# Side-chain changes at a nanobody interface with YhhX

A tyrosine on the first strand of YhhX, a putative bacterial oxidoreductase, marked the site studied here. It lay among aliphatic strand residues, bordered by loops bearing lysine and arginine.

Target sequence: MLTIAYIGNGKSANRYHLPFSLKLKDKIKVKTIYSRTKTTAWKRIEGVHYTTDINDIYNDPEIQLVVVSTPSSLHFQIGKAVLEHGKNALIEKPFTETYQEAKELFDLAKSKGLLVQCYQNRRYNSDF

Starting nanobody: QVQLQESGGGLVQAGGSLRLSCTASGRTGGILYMGWFRQAPGKDREFVAAISWIVGSTDNAGSVKGRFTISRDNAKNTVYLQMNSLKPEDTAVYYCAAVSLSEDDPLEPEVYWGQGTQVTVSS

In silico complex, binder last:
């Protein structure tokens, strides 16, 4: 079971149904979604805890992975905090604003035996 | 999109071993899990093994537990299936699968499939 939390003001839409893949999807649990303010931008999923208190993510030992979908100016700060709390991170492109910030995140993750990676959503036209 | 390329299939005698590889390309940064399914002629596709891309934990179907080992190499975007003590009933097309964050909806992971590799175990 991979238990995931989300940090950000993202949007979501239900696009596809994949019935023969259920065995793989059953290994993934979305537990907590954080946003800075109350919002209706995230779809409501039964059983998911929606919060404006980021410590509901940082202090939850069940959460193994945090998906960061905040404005890019916050990626380094939040990514660093996620790794410092012992959690893996997937950070929406652009990964960080500078090369030095990216290097710091990768070095920190390596030192803690954690993974940090960049992922791309549809709205970006180019890679950093 | 994630593209998956399997290799390592072939013909082997019962009791033998094979190692399957599956390399992911494209938008691989969102991969959460990778795994293997198989389909014998006239049968439904069935789960074989999966590995968490993020934490490295594994899960095996009961029929292959103790004989098959799944592993990963994150730097090469590759998952492996080491198949030992092969039996004729392991004969199937083996499909690599990946579960990845969607480009459009991060709350709805998508599944991507390889084209499959044939494994034939002779008695």
């Amino acid at each position: 079971m991979l238990t995931i939390a989300y940090i950000g003001n993202g949007k979501s839409a239900n696009r596809y149904h994949l019935p023969f893949s259920l065995k793989l999807k059953d290994k993934i649990k979305v537990k907590t979604i954080y946003s800075r303010t109350k919002t209706t931008a995230w779809k409501r999923i039964e059983g998911v805890h929606y919060t404006t208190d980021i410590n509901d993510i940082y202090n939850d030992p069940e959460i193994q992975l945090v998906v960061v979908s905040t404005p890019s100016s916050l990626h380094f700060q939040i990514g660093k905090a996620v790794l410092e709390h012992g959690k893996n991170a997937l950070i929406e492109k652009p990964f960080t604003e500078t090369y030095q910030e990216a290097k710091e995140l990768f070095d920190l993750a390596k030192s803690k035996g954690l993974l940090v990676q960049c992922y791309q959503n549809r709205r970006y036209n180019s890679d950093f | 999109q994630v593209q998956l390329q399997e290799s390592g299939g072939g013909l082997v005698q019962a009791g033998g071993s094979l190692r399957l590889s599956c390399t992911a390309s494209g938008r691989t940064g969102g991969i959460l899990y990778m795994g293997w399914f198989r389909q014998a002629p006239g049968k439904d596709r069935e789960f074989v093994a999966a590995i968490s891309w993020i934490v490295g934990s594994t899960d095996n179907a009961g029929s292959v537990k103790g004989r098959f080992t799944i592993s990963r190499d994150n730097a090469k975007n590759t998952v492996y299936l080491q198949m030992n003590s092969l039996k004729p009933e392991d004969t199937a097309v083996y499909y690599c699968a990946a579960v990845s964050l969607s480009e459009d909806d991060p709350l709805e992971p998508e599944v991507y499939w390889g084209q499959g590799t044939q494994v034939t175990v002779s008695s």

Structures and outcomes alike were a model's predictions, not laboratory measurements. Residues were numbered sequentially along each chain, without an antibody scheme. Each variant was made from and compared with the working design, the best one so far.

## 1. S52G and L101G

Binder Ser52 in CDR2 grazed target Leu2, while Leu101 in CDR3 rested against target Val67, Leu90 and Tyr119. Predicted affinity following these mutations was far lower, and both were dropped. No reliable pose emerged. Lost hydrophobic packing or added backbone flexibility may have been responsible.

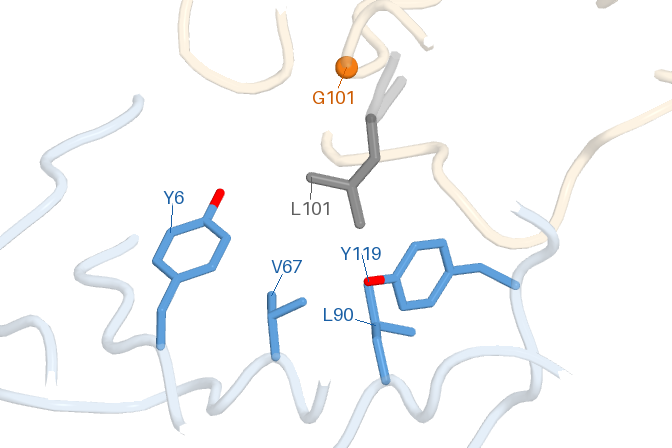
L101G laid onto the earlier pose, with the old side chain gray, the new residue orange, and target Tyr6, Val67, Leu90 and Tyr119 blue. Dashes in these pictures mark polar contacts in a single prediction; the text counts only contacts that most of the models share.

## 2. E103Y and D105L

In CDR3, Glu103 paired backbones with target Arg122, and Asp105 met target Ser12, hydrogen-bonded to the Ala13 backbone and formed a salt bridge with Lys43. The modelled interface was likely worse, so the starting design stayed. The variant could not be placed confidently, perhaps because these basic loops suited acidic partners.

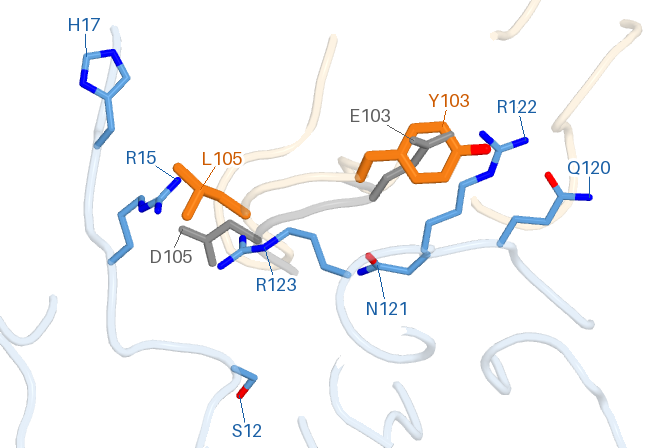
E103Y and D105L with target Ser12, Arg15 and Arg122.

## 3. V55T

Val55 in CDR2 lay against target Gln64. The variant was a stronger predicted binder and became the working design. Threonine kept that contact, and its hydroxyl probably suited the polar neighbor better than a methyl group did.

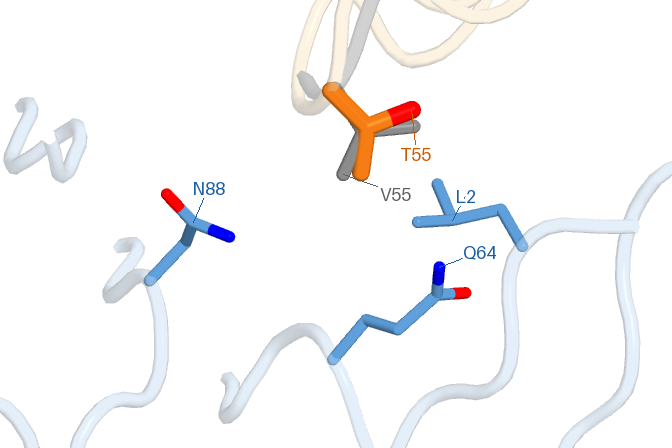
V55T with target Leu2, Gln64 and Asn88.

## 4. L107Y and P109F

In CDR3, Leu107 touched target Tyr6, Ile33, Trp42, Lys43 and Ile45, and the Pro109 backbone hydrogen-bonded to target Lys25. Together the mutations increased predicted affinity and were kept.

The pose shifted, setting binder Tyr107 against target Tyr6, Ser12 and Ile33, and binder Phe109 against target Ile4, Ile28 and Val30. Aromatic coverage of the strands plausibly outweighed lost contacts with target Lys43.

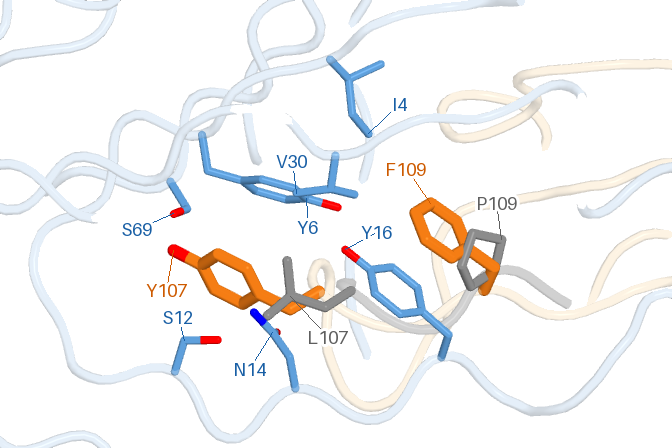
L107Y and P109F with target Ile4, Tyr6, Ser12 and Val30.

## 5. I54Y and D104W

Ile54 in CDR2 contacted target Leu2, Leu65 and Asn88, while Asp104 in CDR3 formed a salt bridge with target Arg122. Computed affinity was essentially unchanged, and neither mutation was adopted.

Binder Tyr54 reached target Leu115 and hydrogen-bonded to Gln117, and binder Trp104 leaned on Arg122. These gains may have been offset by losing the salt bridge and hydrogen bonds from binder Gly29 and Tyr33.

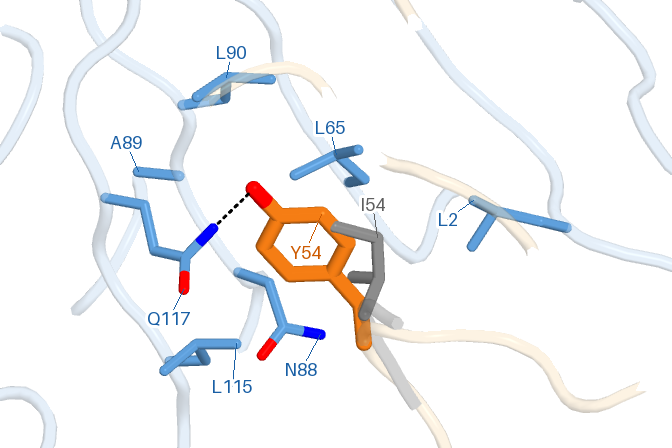
I54Y with target Leu65, Asn88, Leu115 and Gln117.

## 6. W53V and V111E

Trp53 in CDR2 brushed target Leu115 and Gln117, and Val111 in CDR3 had no consistent partner. The predicted interface was far better, and both mutations were carried forward.

Binder Val53 remained marginal, but Glu111 lay along target Leu22 and Lys23 and hydrogen-bonded to the backbone of Lys23 and Leu24. A carboxylate suits exposed backbone amides, although removing the bulky tryptophan may also have helped.

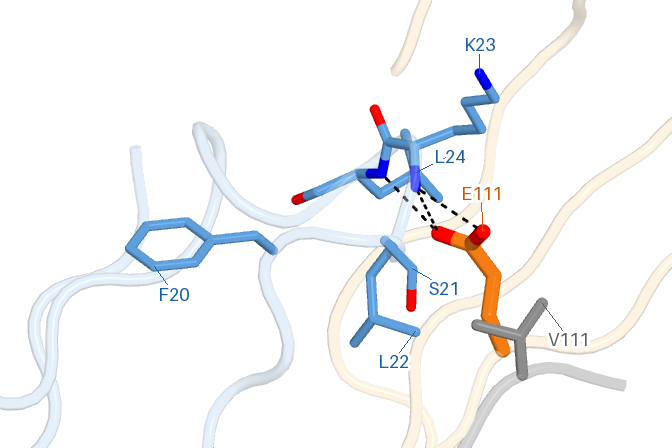
V111E with target Leu22, Lys23 and Leu24.

## 7. V99T and P106W

In CDR3, Val99 contacted target Leu24 and Ile28, while Pro106 rested on target Tyr119 and hydrogen-bonded through its backbone to Tyr6. The variant was a much weaker predicted binder and was discarded.

In a different pose, binder Thr99 and Trp106 only skimmed target Tyr99 and Leu115, respectively. Added polarity, added bulk or the loss of proline's rigidity could have unseated the loop.

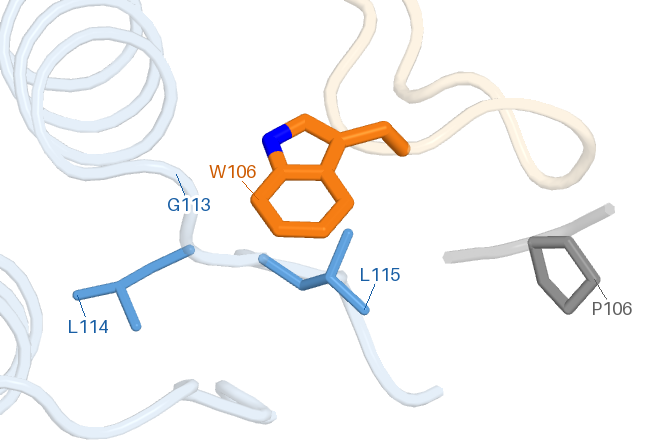
P106W with target Gly113, Leu114 and Leu115, the old binder laid onto the new pose.

## 8. G30F and A98Y

Gly30 in CDR1 lightly touched target Leu90 and Tyr119, as Ala98 in CDR3 did target Leu24. The mutations decreased expected affinity and were not kept.

Binder Phe30 packed against target Leu90, Leu115 and Gln117, while binder Tyr98 added little. The neighboring Gly29 lost its hydrogen bond to target Gln117, suggesting that added bulk disturbed CDR1.

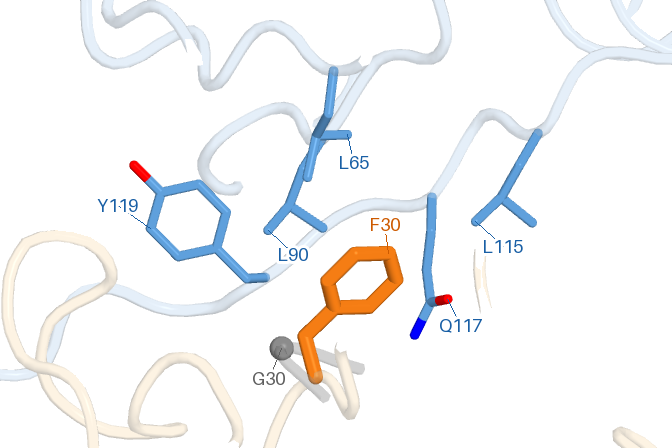
G30F with target Leu90, Leu115 and Gln117.

## 9. L32I and F109Y

Leu32 in CDR1 touched target Leu2 and Ile28, and binder Phe109 sat among target Tyr16, Leu18, Ile28 and Val30. Modelled affinity turned out far lower, leaving the working design in place.

Binder Ile32 kept the same partners. Tyr109 hydrogen-bonded to target Tyr6 but left Ile28, and binder Tyr107 and Glu111 lost bonds to the target backbone. Accommodating the hydroxyl may have displaced CDR3, though L32I could have contributed.

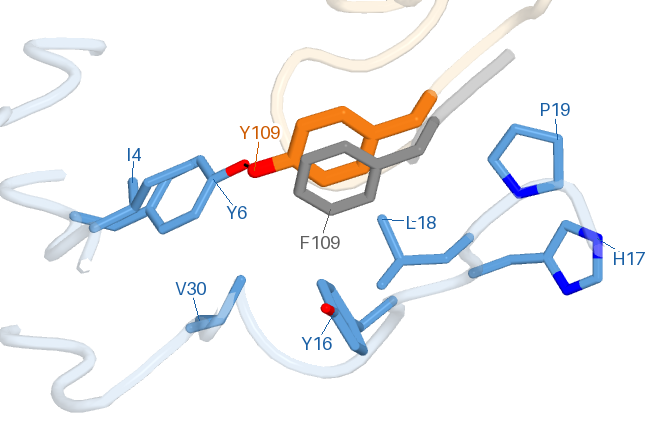
F109Y with target Ile4, Tyr6, Tyr16, Leu18 and Val30.

## 10. F109L

Binder Phe109 was next mutated alone within the same hydrophobic cluster. The computed interface was likely worse, so phenylalanine stayed. Leucine retained only target Ile28, apparently too small to span the patch as the ring had.

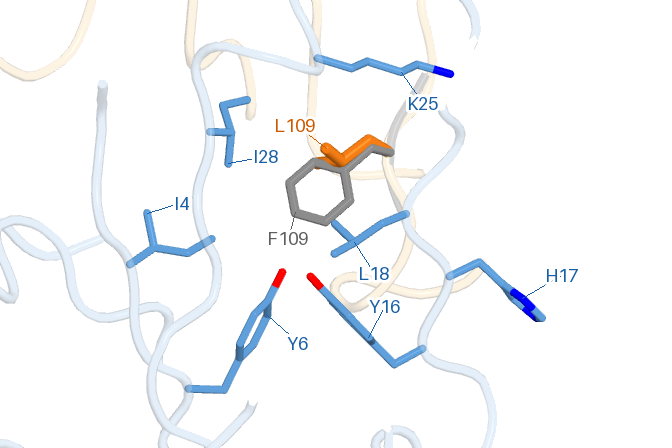
F109L with target Tyr16, Leu18 and Ile28.

## 11. D105S

Binder Asp105 now formed a salt bridge with target Arg15. Set against the working design, the variant was a weaker predicted binder and was dropped. Serine found no lasting contact, which suggested that the charge pairing mattered.

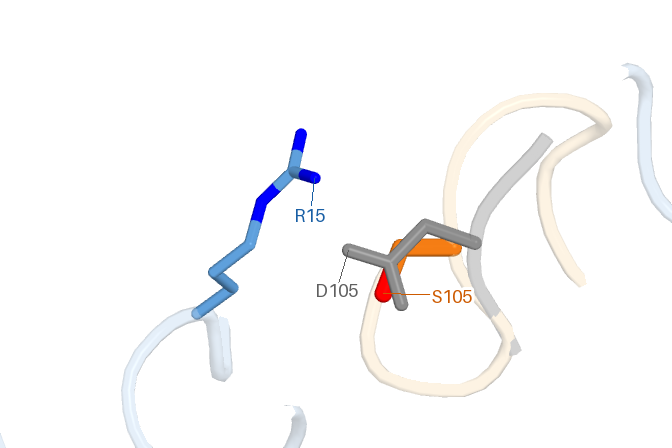
D105S with target Arg15.

## 12. L32H and P106Q

Binder Leu32 lay against target Leu2 and Ile28, and binder Pro106 engaged target Tyr6 and Tyr119. The mutations sharply decreased predicted affinity and were discarded.

The binder adopted another pose, with His32 on target Cys118 and binder Gln106 lacking a steady partner. Polar replacements probably suited the original hydrophobic surfaces poorly, but their effects were not separated.

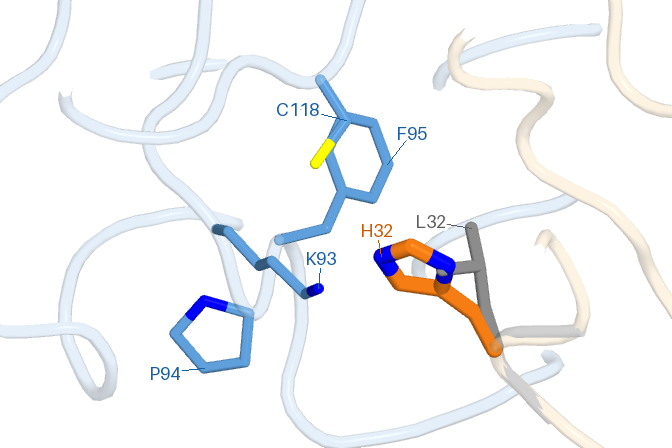
L32H with target Lys93, Pro94, Phe95 and Cys118, the old binder laid onto the new pose.

## 13. T28Y and L101M

Thr28 in CDR1 grazed target Gln117, while binder Leu101 contacted target Val67 and Tyr119. Expected affinity was far lower, and neither mutation was retained.

Binder Tyr28 made no consistent contact, Met101 kept leucine's partners, and the hydrogen bond to target Gln117 passed from binder Gly29 to Gly30. The modest contact changes did not explain so large a decline.

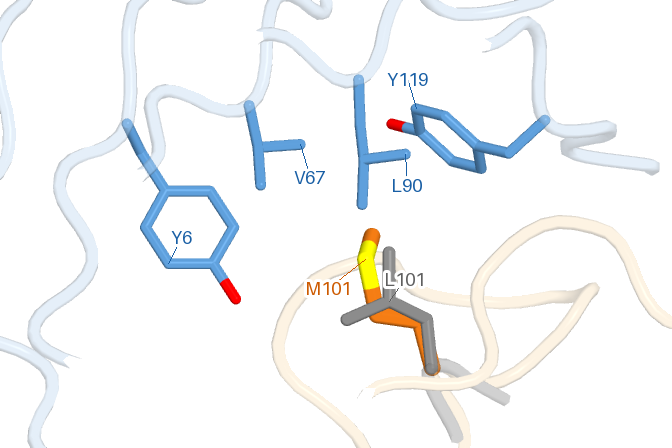
L101M with target Tyr6, Val67, Leu90 and Tyr119.

## 14. Y107G

Binder Tyr107 packed against target Tyr6, Ser12, Ala13, Arg15 and Ile33, paired backbones with His17 and hydrogen-bonded to Ser69. The modelled interface was far worse, so tyrosine remained.

Glycine scarcely reached target Tyr6. Binder Asp105 also lost its salt bridge and Pro106 its packing, implying that the ring had helped position the surrounding loop.

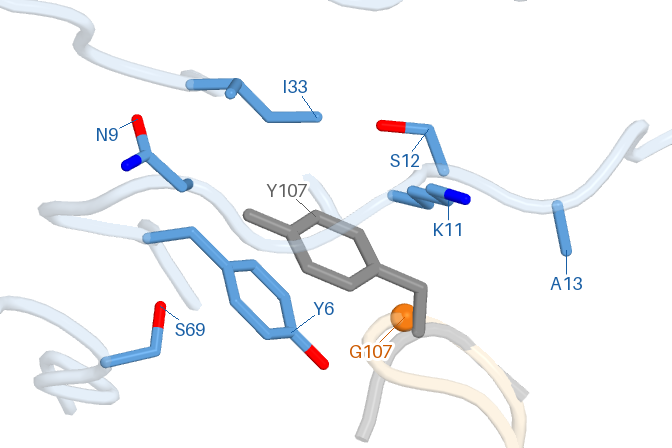
Y107G with target Tyr6, Ser12, Ala13, Ile33 and Ser69.

## 15. L32V and Y107L

Binder Leu32 spanned target Leu2 and Ile28, while binder Tyr107 combined packing around target Tyr6 with hydrogen bonds to His17 and Ser69. The variant was a weaker predicted binder and was set aside.

Binder Val32 reached only target Leu2, and binder Leu107 touched target Tyr6, Ile33 and Ile45 without those hydrogen bonds. Shorter reach at either position could have accounted for the loss.

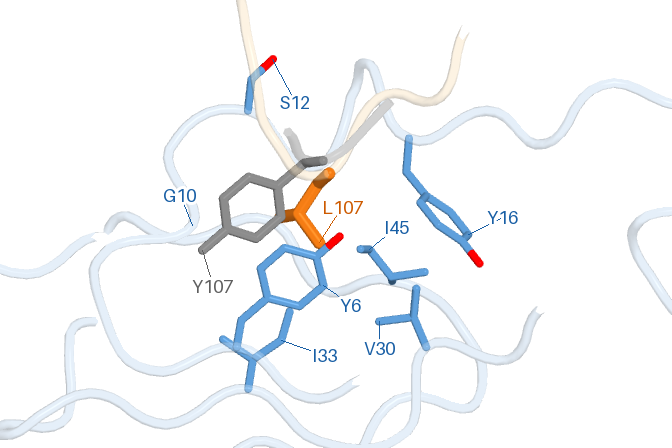
Y107L with target Tyr6, Ile33 and Ile45.

## 16. V53L and L101R

Binder Val53 brushed target Leu115, and binder Leu101 rested on target Val67 and Tyr119. The mutations greatly decreased computed affinity and were not adopted.

Binder Leu53 stayed peripheral, while Arg101 kept leucine's partners and added a hydrogen bond to target Tyr119. The contacts alone did not explain the result, but burying a charge beside target Val67 may have been costly.

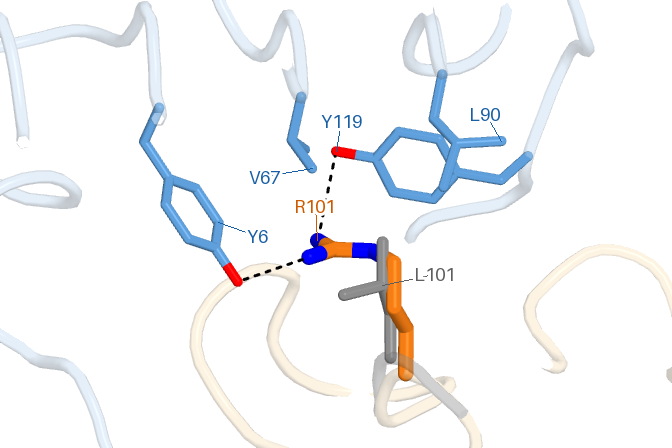
L101R with target Tyr6, Val67, Leu90 and Tyr119.

## The resulting design and the target's preferences

The best design was variant 6, carrying W53V, V55T, L107Y, P109F and V111E. Its interface was confidently modelled and predicted to be far better than the starting one.

Final sequence: QVQLQESGGGLVQAGGSLRLSCTASGRTGGILYMGWFRQAPGKDREFVAAISVITGSTDNAGSVKGRFTISRDNAKNTVYLQMNSLKPEDTAVYYCAAVSLSEDDPYEFEEYWGQGTQVTVSS

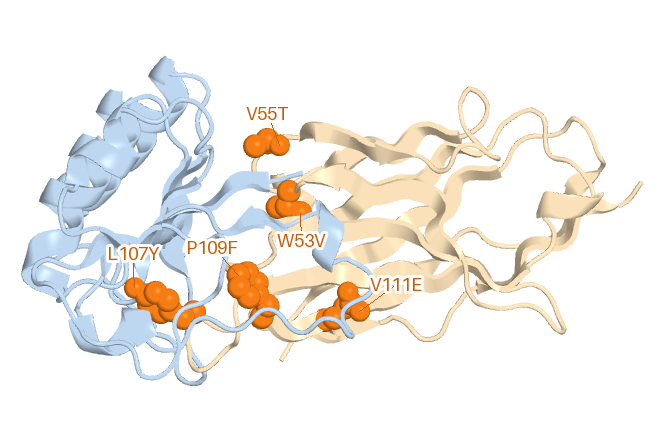
The final complex, with the target pale blue, the binder pale orange and side chains differing from the start as orange spheres.

The predictions favored an interface carried largely by CDR3. Single mutations supported binder Tyr107 for packing and hydrogen bonding near target Tyr6, binder Phe109 across the hydrophobic patch, binder Asp105 opposite target Arg15, and a small polar Thr55 in CDR2 beside target Gln64. Paired mutations pointed less directly to binder Glu111 against the backbone of target Lys23 and Leu24, and to keeping the binder's nonpolar Leu32, Val99, Leu101 and Pro106.

The predictions disfavored shrinking either aromatic anchor or removing the charge at binder position 105. With the uncertainty of paired mutations, they also argued against a hydroxyl on the ring at 109, added bulk at 30 and 98, and polar, charged or more flexible replacements at the nonpolar contacts, even where these offered a new hydrogen bond.